The target was bis(5'-nucleosyl)-tetraphosphatase [asymmetrical].

Target sequence: MPIEKSAGAVIFRKEKDTIEYLLLHYQAKHWDFPKGNIEKGEKLEDTVRREVKEETGIENIKFALGFKEAIKYFYKLKGRNIFKIVTFFLAETKTKEVKISWEHTGFEWLPYEEALEQLTFKNAKEILKKANEFISRESI

Starting minibinder sequence: QKEEEARQTARDFAREISRRVTGDPDGFDQEIEVNRLGENTFEVFLTVFPYSKPFPVRFKFTVFLRER

The predicted pose of the binder on its target:
Amino acid sequence: MPIEKSAGAVIFRKEKDTIEYLLLHYQAKHWDFPKGNIEKGEKLEDTVRREVKEETGIENIKFALGFKEAIKYFYKLKGRNIFKIVTFFLAETKTKEVKISWEHTGFEWLPYEEALEQLTFKNAKEILKKANEFISRESI
Amino acid sequence: QKEEEARQTARDFAREISRRVTGDPDGFDQEIEVNRLGENTFEVFLTVFPYSKPFPVRFKFTVFLRER
């Protein structure tokens, strides 16, 4: 059974009195967080920094200590079931400018309720809910 | 049908879990709940009860039936 491991982040910024979350629109026509495969020898946070930079151009992120949430799923690739585990961190940026990679067709900075509606998959919505609760609970 | 495909994915995973936990890919009972989230997307709750162990192992995962 092939297993893929990836890391990503819920990226947020403070916009006046609100929190905005960064969502990417993928070529496969779904909205999700930035994420990617863990490369040999990488710590999870290093994977996140690399993938966020590659996919969004954002380099300046600060991880929220204590937030680390995973999702698990199967998907098909060339007729095979792949078991995938994605570990998500929560990270703040002061950078609003986004330069998406060729793998994406768009991006949005959205407040919580709009981001929740925009996300395509239930498991990503569950991660966002946990992130939003974490931000509120930890006063970050 | 698509729900049965997701259920079969869970059965195959349970056999692998039993193999890893006990060495016997057929030495278990299971419970599978499948909830449809979309045309090709299912949420699965799987409980595996290995015959040789006193405790179950539980999983929650999504099954995407089309290529990503």

All structures and binding effects described here were predicted by computation, not measured experimentally.

## Trial 1: position 5

With E to D at position 5, predicted binding came out far weaker than for the starting design. Binder E5, in helix 1, had only grazed target K76, and the variant could not be placed reliably on the target. Aspartate keeps the charge but has less reach toward a lysine, although so faint a contact hardly explained so large a loss.

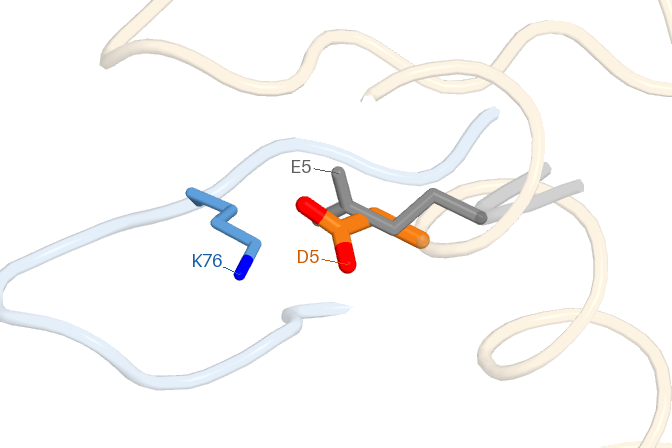
E to D at position 5, with the old side chain in gray, the new one in orange and target K76 in blue. Here and below, any dashes link polar atoms that lie close in one sampled model; the text follows the consensus of the predictions, so the two can differ.

## Trial 2: position 64

F to I at position 64 was tried, and modelled binding dropped sharply. Binder F64, in strand 3, had rested against target Y73, Y75 and F121 while hydrogen bonding to target F74 through the backbone. No dependable complex emerged for the variant. A flat ring probably suited this aromatic patch better than a smaller, branched side chain.

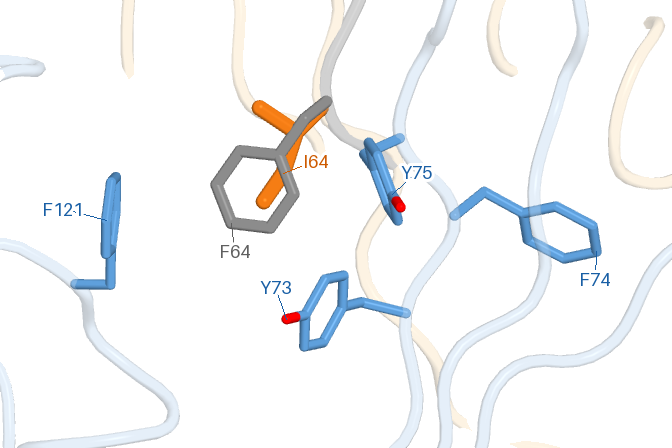
F to I at position 64, superimposed on the earlier design's pose, with target Y73, F74, Y75 and F121.

## Trial 3: position 9

Introduced into the starting design, T to R at position 9 produced a large loss in predicted binding. Binder T9, in helix 1, had lain against target F74 and hydrogen bonded to target N81. The variant's binding mode was uncertain, but a long, charged arginine may have been unable to reproduce that compact arrangement.

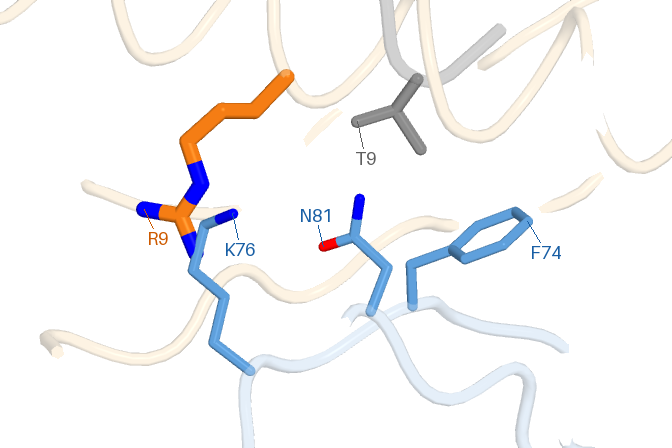
T to R at position 9, superimposed on the earlier design's pose, with target F74, K76 and N81.

## Trial 4: position 68

Computed binding for the variant with R to D at position 68 was far lower than for the starting design. The binder's terminal R68 had contacted target Y73 and Y75 and bonded to the backbone of target K76. Aspartate removed a positive charge near target K35, yet the variant had no well-defined placement. Arginine's long reach across the tyrosines may have outweighed the repulsion.

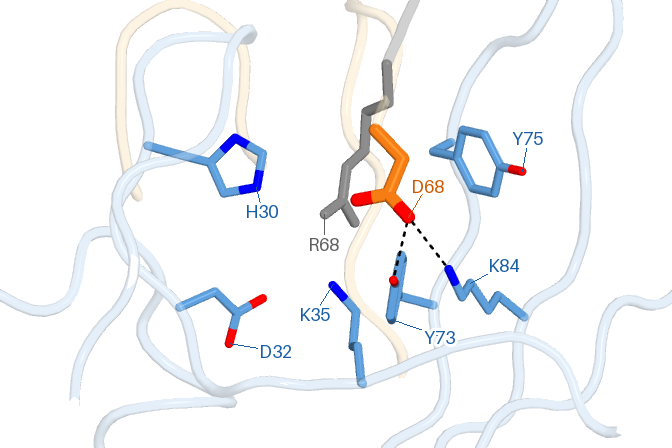
R to D at position 68, with target H30, D32, K35, Y73, Y75 and K84.

## Trial 5: position 37

When edited by L to V at position 37, the binder was expected to bind less strongly. This strand 1 residue touched target K122 both before and after the change, so no lost contact accounted for the result. The shorter valine possibly covered less of the lysine's hydrocarbon stem.

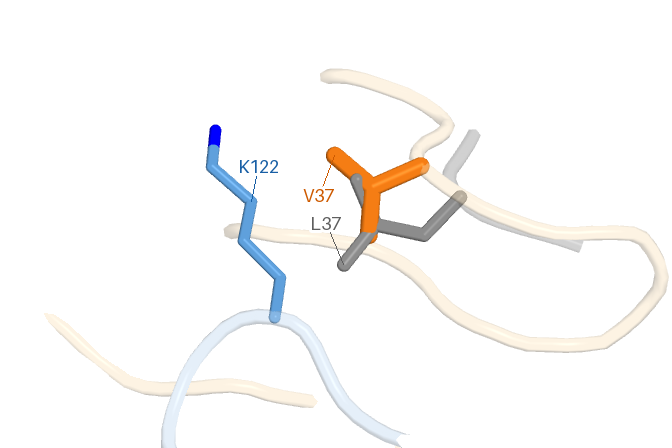
L to V at position 37, beside target K122.

## Trial 6: position 43

With E to M at position 43, predicted binding came out much weaker than for the starting design. Binder E43, in strand 2, had formed a salt bridge with target K122 while lying near the like charge of target E126. The variant could not be positioned with confidence, suggesting that the bridge was worth more than any relief a neutral methionine offered.

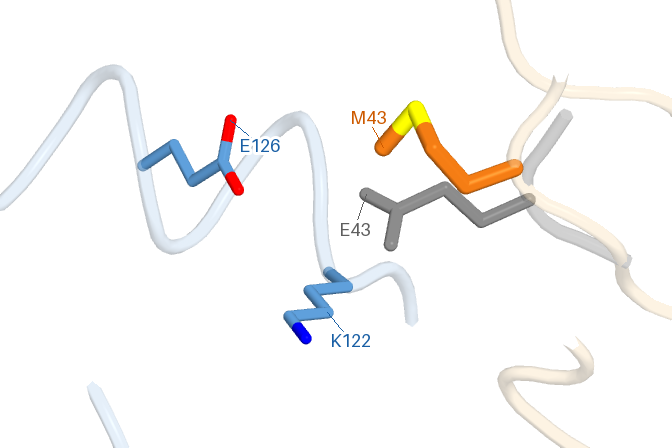
E to M at position 43, with target K122 and E126.

## Trial 7: position 9

T to S at position 9 was tried, and modelled binding fell steeply. No reliable complex was obtained. Serine retained a hydroxyl that could in principle bond to target N81, but lacked threonine's methyl group, a likely partner for target F74. Together with the arginine result, this suggested that threonine's particular shape mattered.

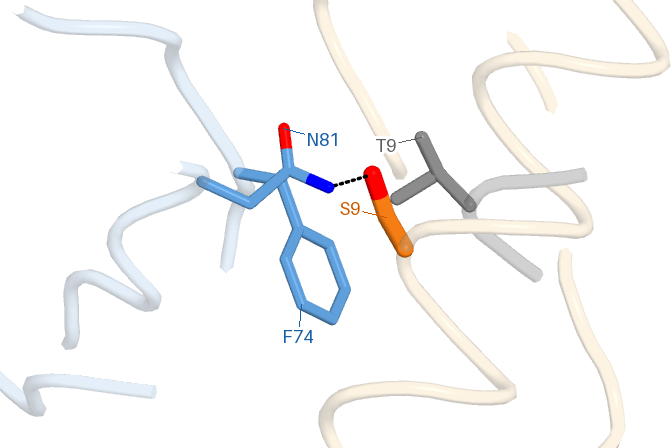
T to S at position 9, with target F74 and N81.

## Trial 8: position 43

Introduced into the starting design, E to W at position 43 caused a large loss in computed binding. The variant's position on the target was unresolved. Like methionine, tryptophan could not replace the salt bridge to target K122, and its greater nonpolar surface apparently did not compensate.

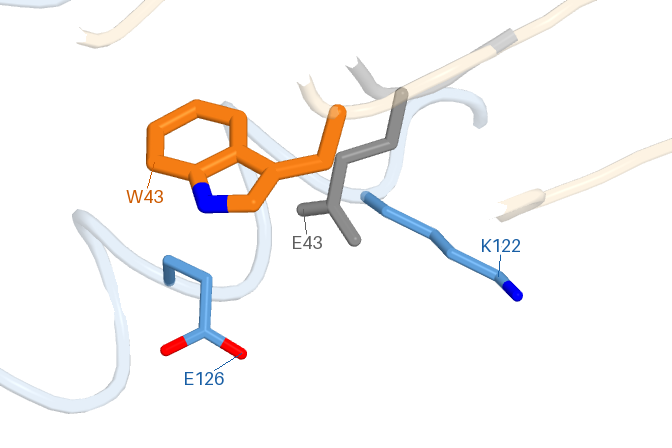
E to W at position 43, with target K122 and E126.

## Trial 9: position 62

Predicted binding for the variant with T to I at position 62 was far lower than for the starting design. Binder T62, in strand 3, had made backbone hydrogen bonds with target K72 and F74, as paired strands do in a sheet. The variant gave no trustworthy arrangement. Isoleucine has the same backbone groups, so those bonds alone did not explain the loss.

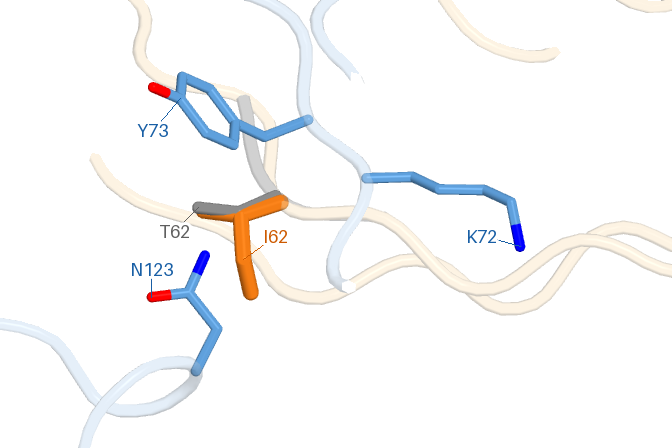
T to I at position 62, with target K72, Y73 and N123.

## Trial 10: position 63

When edited by V to F at position 63, the binder was expected to bind far less strongly. Binder V63, in strand 3, had sat against target F74, which binder T9, F13 and F61 also contacted. The variant could not be placed reliably, perhaps because another ring overcrowded this cluster. The starting design remained the best design so far.

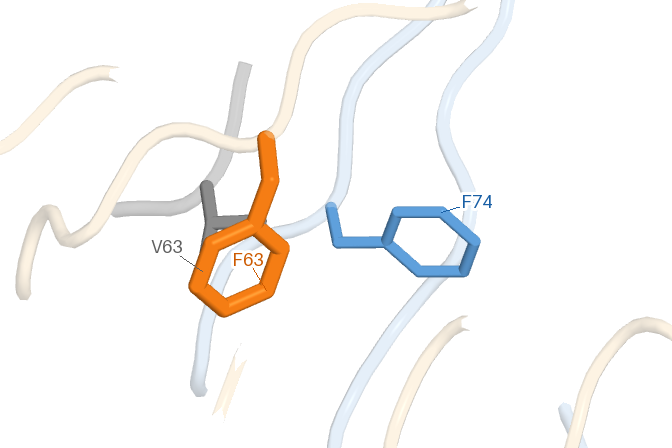
V to F at position 63, beside target F74.

## Trial 11: position 66

With R to D at position 66, predicted binding came out far stronger than for the starting design, and the change was carried forward. Binder R66, in the terminal loop, had brushed target A28 and K76, and D66 only brushed the latter. These contacts did not explain the gain. A negative charge may simply have suited the surroundings of target K76 and K78 better.

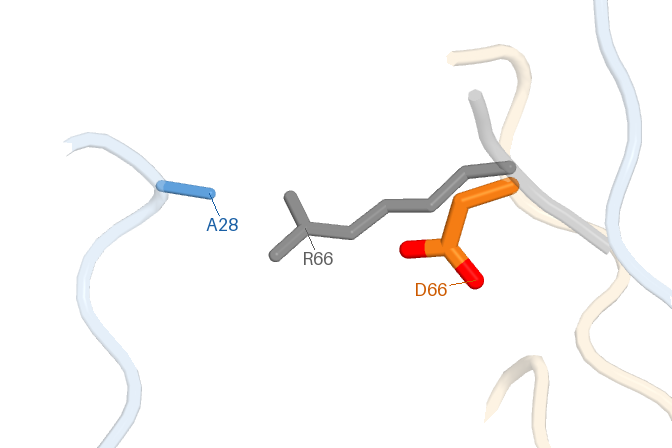
R to D at position 66, with target A28.

## Trial 12: position 62

T to V at position 62 was tried in the design carrying D66, and modelled binding dropped sharply. Valine preserved the backbone bonds to target K72 and F74 and added contact with target N123. Because valine nearly matches threonine in shape, this result and the isoleucine result pointed to a role for the hydroxyl, although no partner for it was evident on the target.

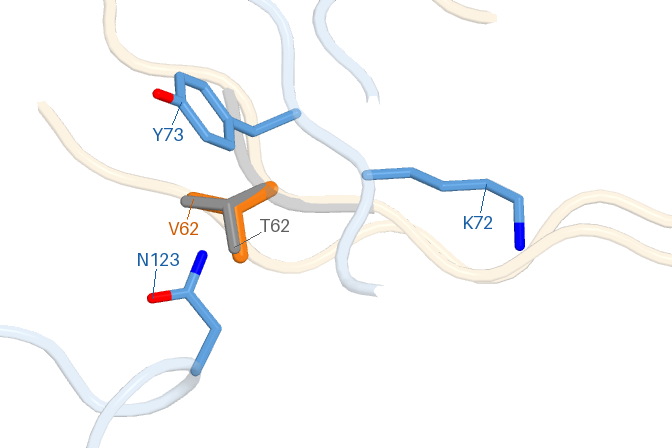
T to V at position 62, with target K72, Y73 and N123.

## Trial 13: position 41

Introduced into the best design so far, T to E at position 41 produced a gain in predicted binding and was retained. Binder T41, in strand 2, had made no persistent target contact. The longer glutamate reached target F121 and hydrogen bonded to the backbone of target K122, plausibly accounting for the gain.

The binder's terminal loop also adjusted. The backbone bond to target K76 passed from binder R68 to D66, R68 gained contact with target F121, and binder E67 lost its bond to the backbone of target G79.

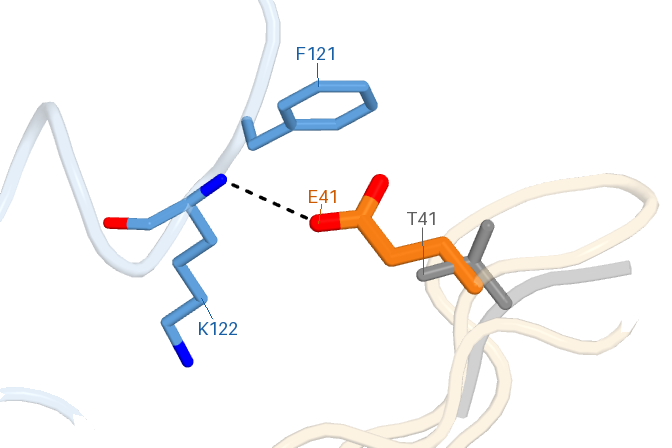
T to E at position 41, with target F121 and K122.

## Trial 14: position 64

Computed binding for the variant with F to Y at position 64 was lower than for the best design so far. Tyrosine kept phenylalanine's contacts, also leaned on target F74 and hydrogen bonded to target N123. The added contacts left the decline unexplained, though partly burying a hydroxyl may have cost more than its bond returned.

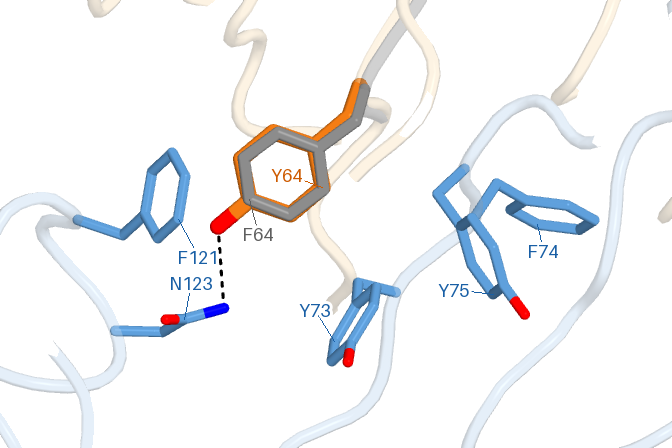
F to Y at position 64, with target Y73, F74, Y75, F121 and N123.

## Trial 15: position 64

When edited by F to V at position 64, the binder was expected to bind less strongly. Valine kept the backbone bond to target F74 and still touched target Y75 and F121, but no longer reached Y73. Binder R68 gained a hydrogen bond to target N123, while binder E67 lost its contacts with target K76, L77 and K78. As with isoleucine, poorer coverage of the aromatic patch was a likely cause.

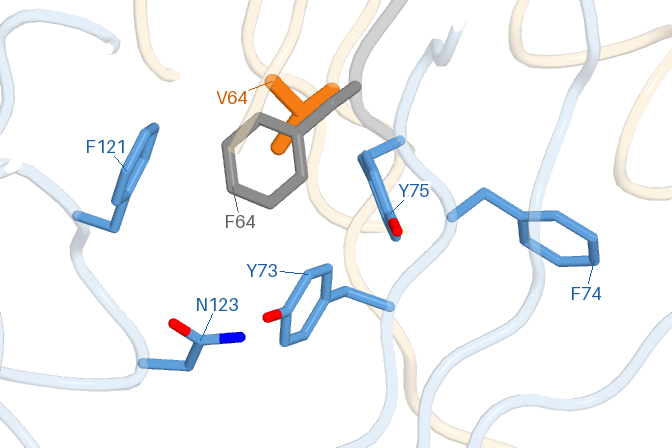
F to V at position 64, with target Y73, F74, Y75, F121 and N123.

## Trial 16: position 64

With F to E at position 64, predicted binding came out far weaker than for the best design so far. Glutamate met the same target residues as phenylalanine, but set a charge among aromatic rings, where shedding water was probably costly. The salt bridge from binder E43 to target K122 also disappeared. The binder's terminal loop shifted too, with E67 gaining contacts at target K78 and G79 and R68 leaving target F121.

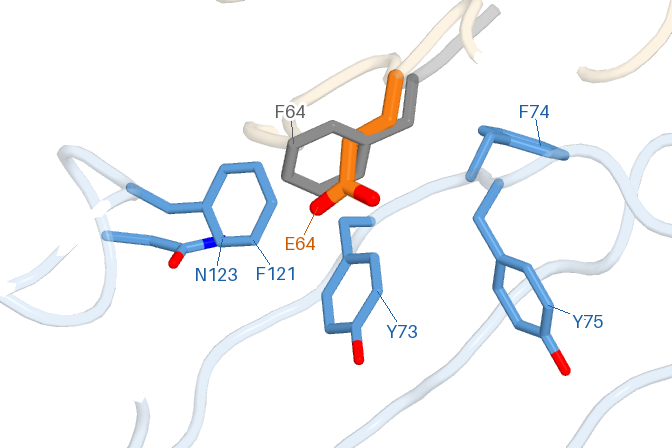
F to E at position 64, with target Y73, F74, Y75, F121 and N123.

## Trial 17: position 43

E to N at position 43 was tried, and modelled binding fell steeply. Glutamate had both lain against target K122 and paired with its charge, whereas the shorter, neutral asparagine made no lasting target contact. Binder R68 regained its backbone bond to target K76 without offsetting the loss. Polarity alone thus seemed no substitute for glutamate's charge and reach.

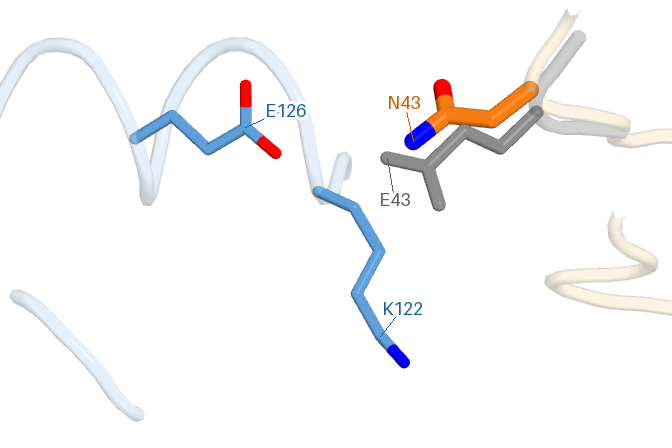
E to N at position 43, with target K122 and E126.

## Trial 18: position 59

Introduced into the best design so far, F to E at position 59 produced a gain in computed binding and was kept. Binder F59, in strand 3, had not engaged the target consistently, whereas glutamate formed a salt bridge with target K72. This charge pair probably reinforced the neighboring strand pairing.

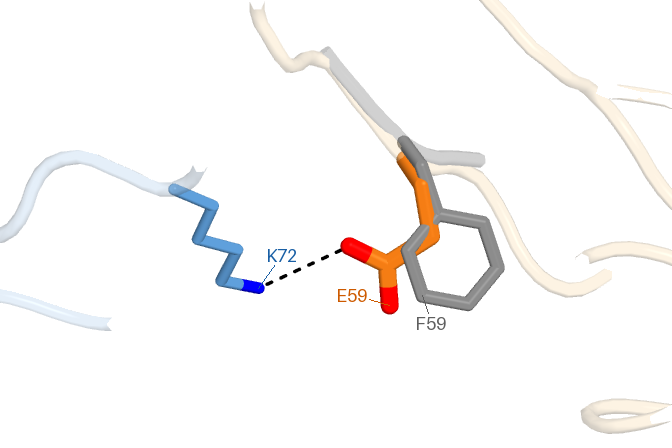
F to E at position 59, beside target K72.

## Trial 19: position 62

Predicted binding for the variant with T to P at position 62 was far lower than for the best design so far. Proline touched target Y73 and N123 and kept the backbone bond to target F74. The bond to target K72 was lost, presumably because proline has no amide hydrogen, and the hydroxyl was again absent. Target K76 gained a backbone bond with binder F64, but lost a salt bridge with binder E5 and contact with binder E67.

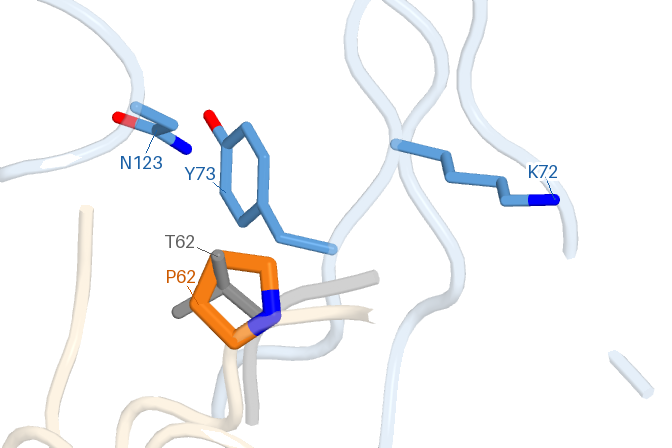
T to P at position 62, with target K72, Y73 and N123.

## The best design and what the predictions favored

The best design overall combined R to D at position 66, T to E at position 41 and F to E at position 59. It was predicted to bind far more strongly than the starting design, with a confidently modelled interface.

Final sequence: QKEEEARQTARDFAREISRRVTGDPDGFDQEIEVNRLGENEFEVFLTVFPYSKPFPVREKFTVFLDER

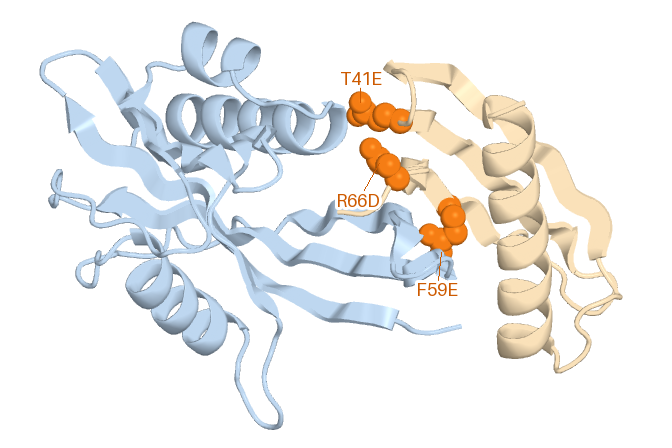
The whole final complex, with the target in pale blue, the binder in pale orange and the side chains that differ from the start as orange spheres.

The predictions favored a binder whose strand 3 paired with the backbone of target K72 and F74 through positions 62 and 64. Threonine was preferred at 62, and phenylalanine at 64 against target Y73, Y75 and F121. Binder T9, F13 and F61 surrounded target F74, although the latter two were never varied. Leucine at binder position 37 and arginine at 68 fared better than the shorter replacements tried.

Around this core, the predictions favored acidic side chains near target lysines: binder E43 and E41 by K122, E59 by K72, and E5 and D66 by K76. Binder K60, also unvaried, supplied the opposite pairing with target E126. Every improvement put an acidic residue where there had been little or no target contact.

The changes to avoid, according to the predictions, were nonpolar residues or proline at binder position 62, a smaller or more polar residue at 64, a bulky ring at 63, a neutral residue at 43, a shorter acid at 5, and a longer or smaller substitute for threonine at 9.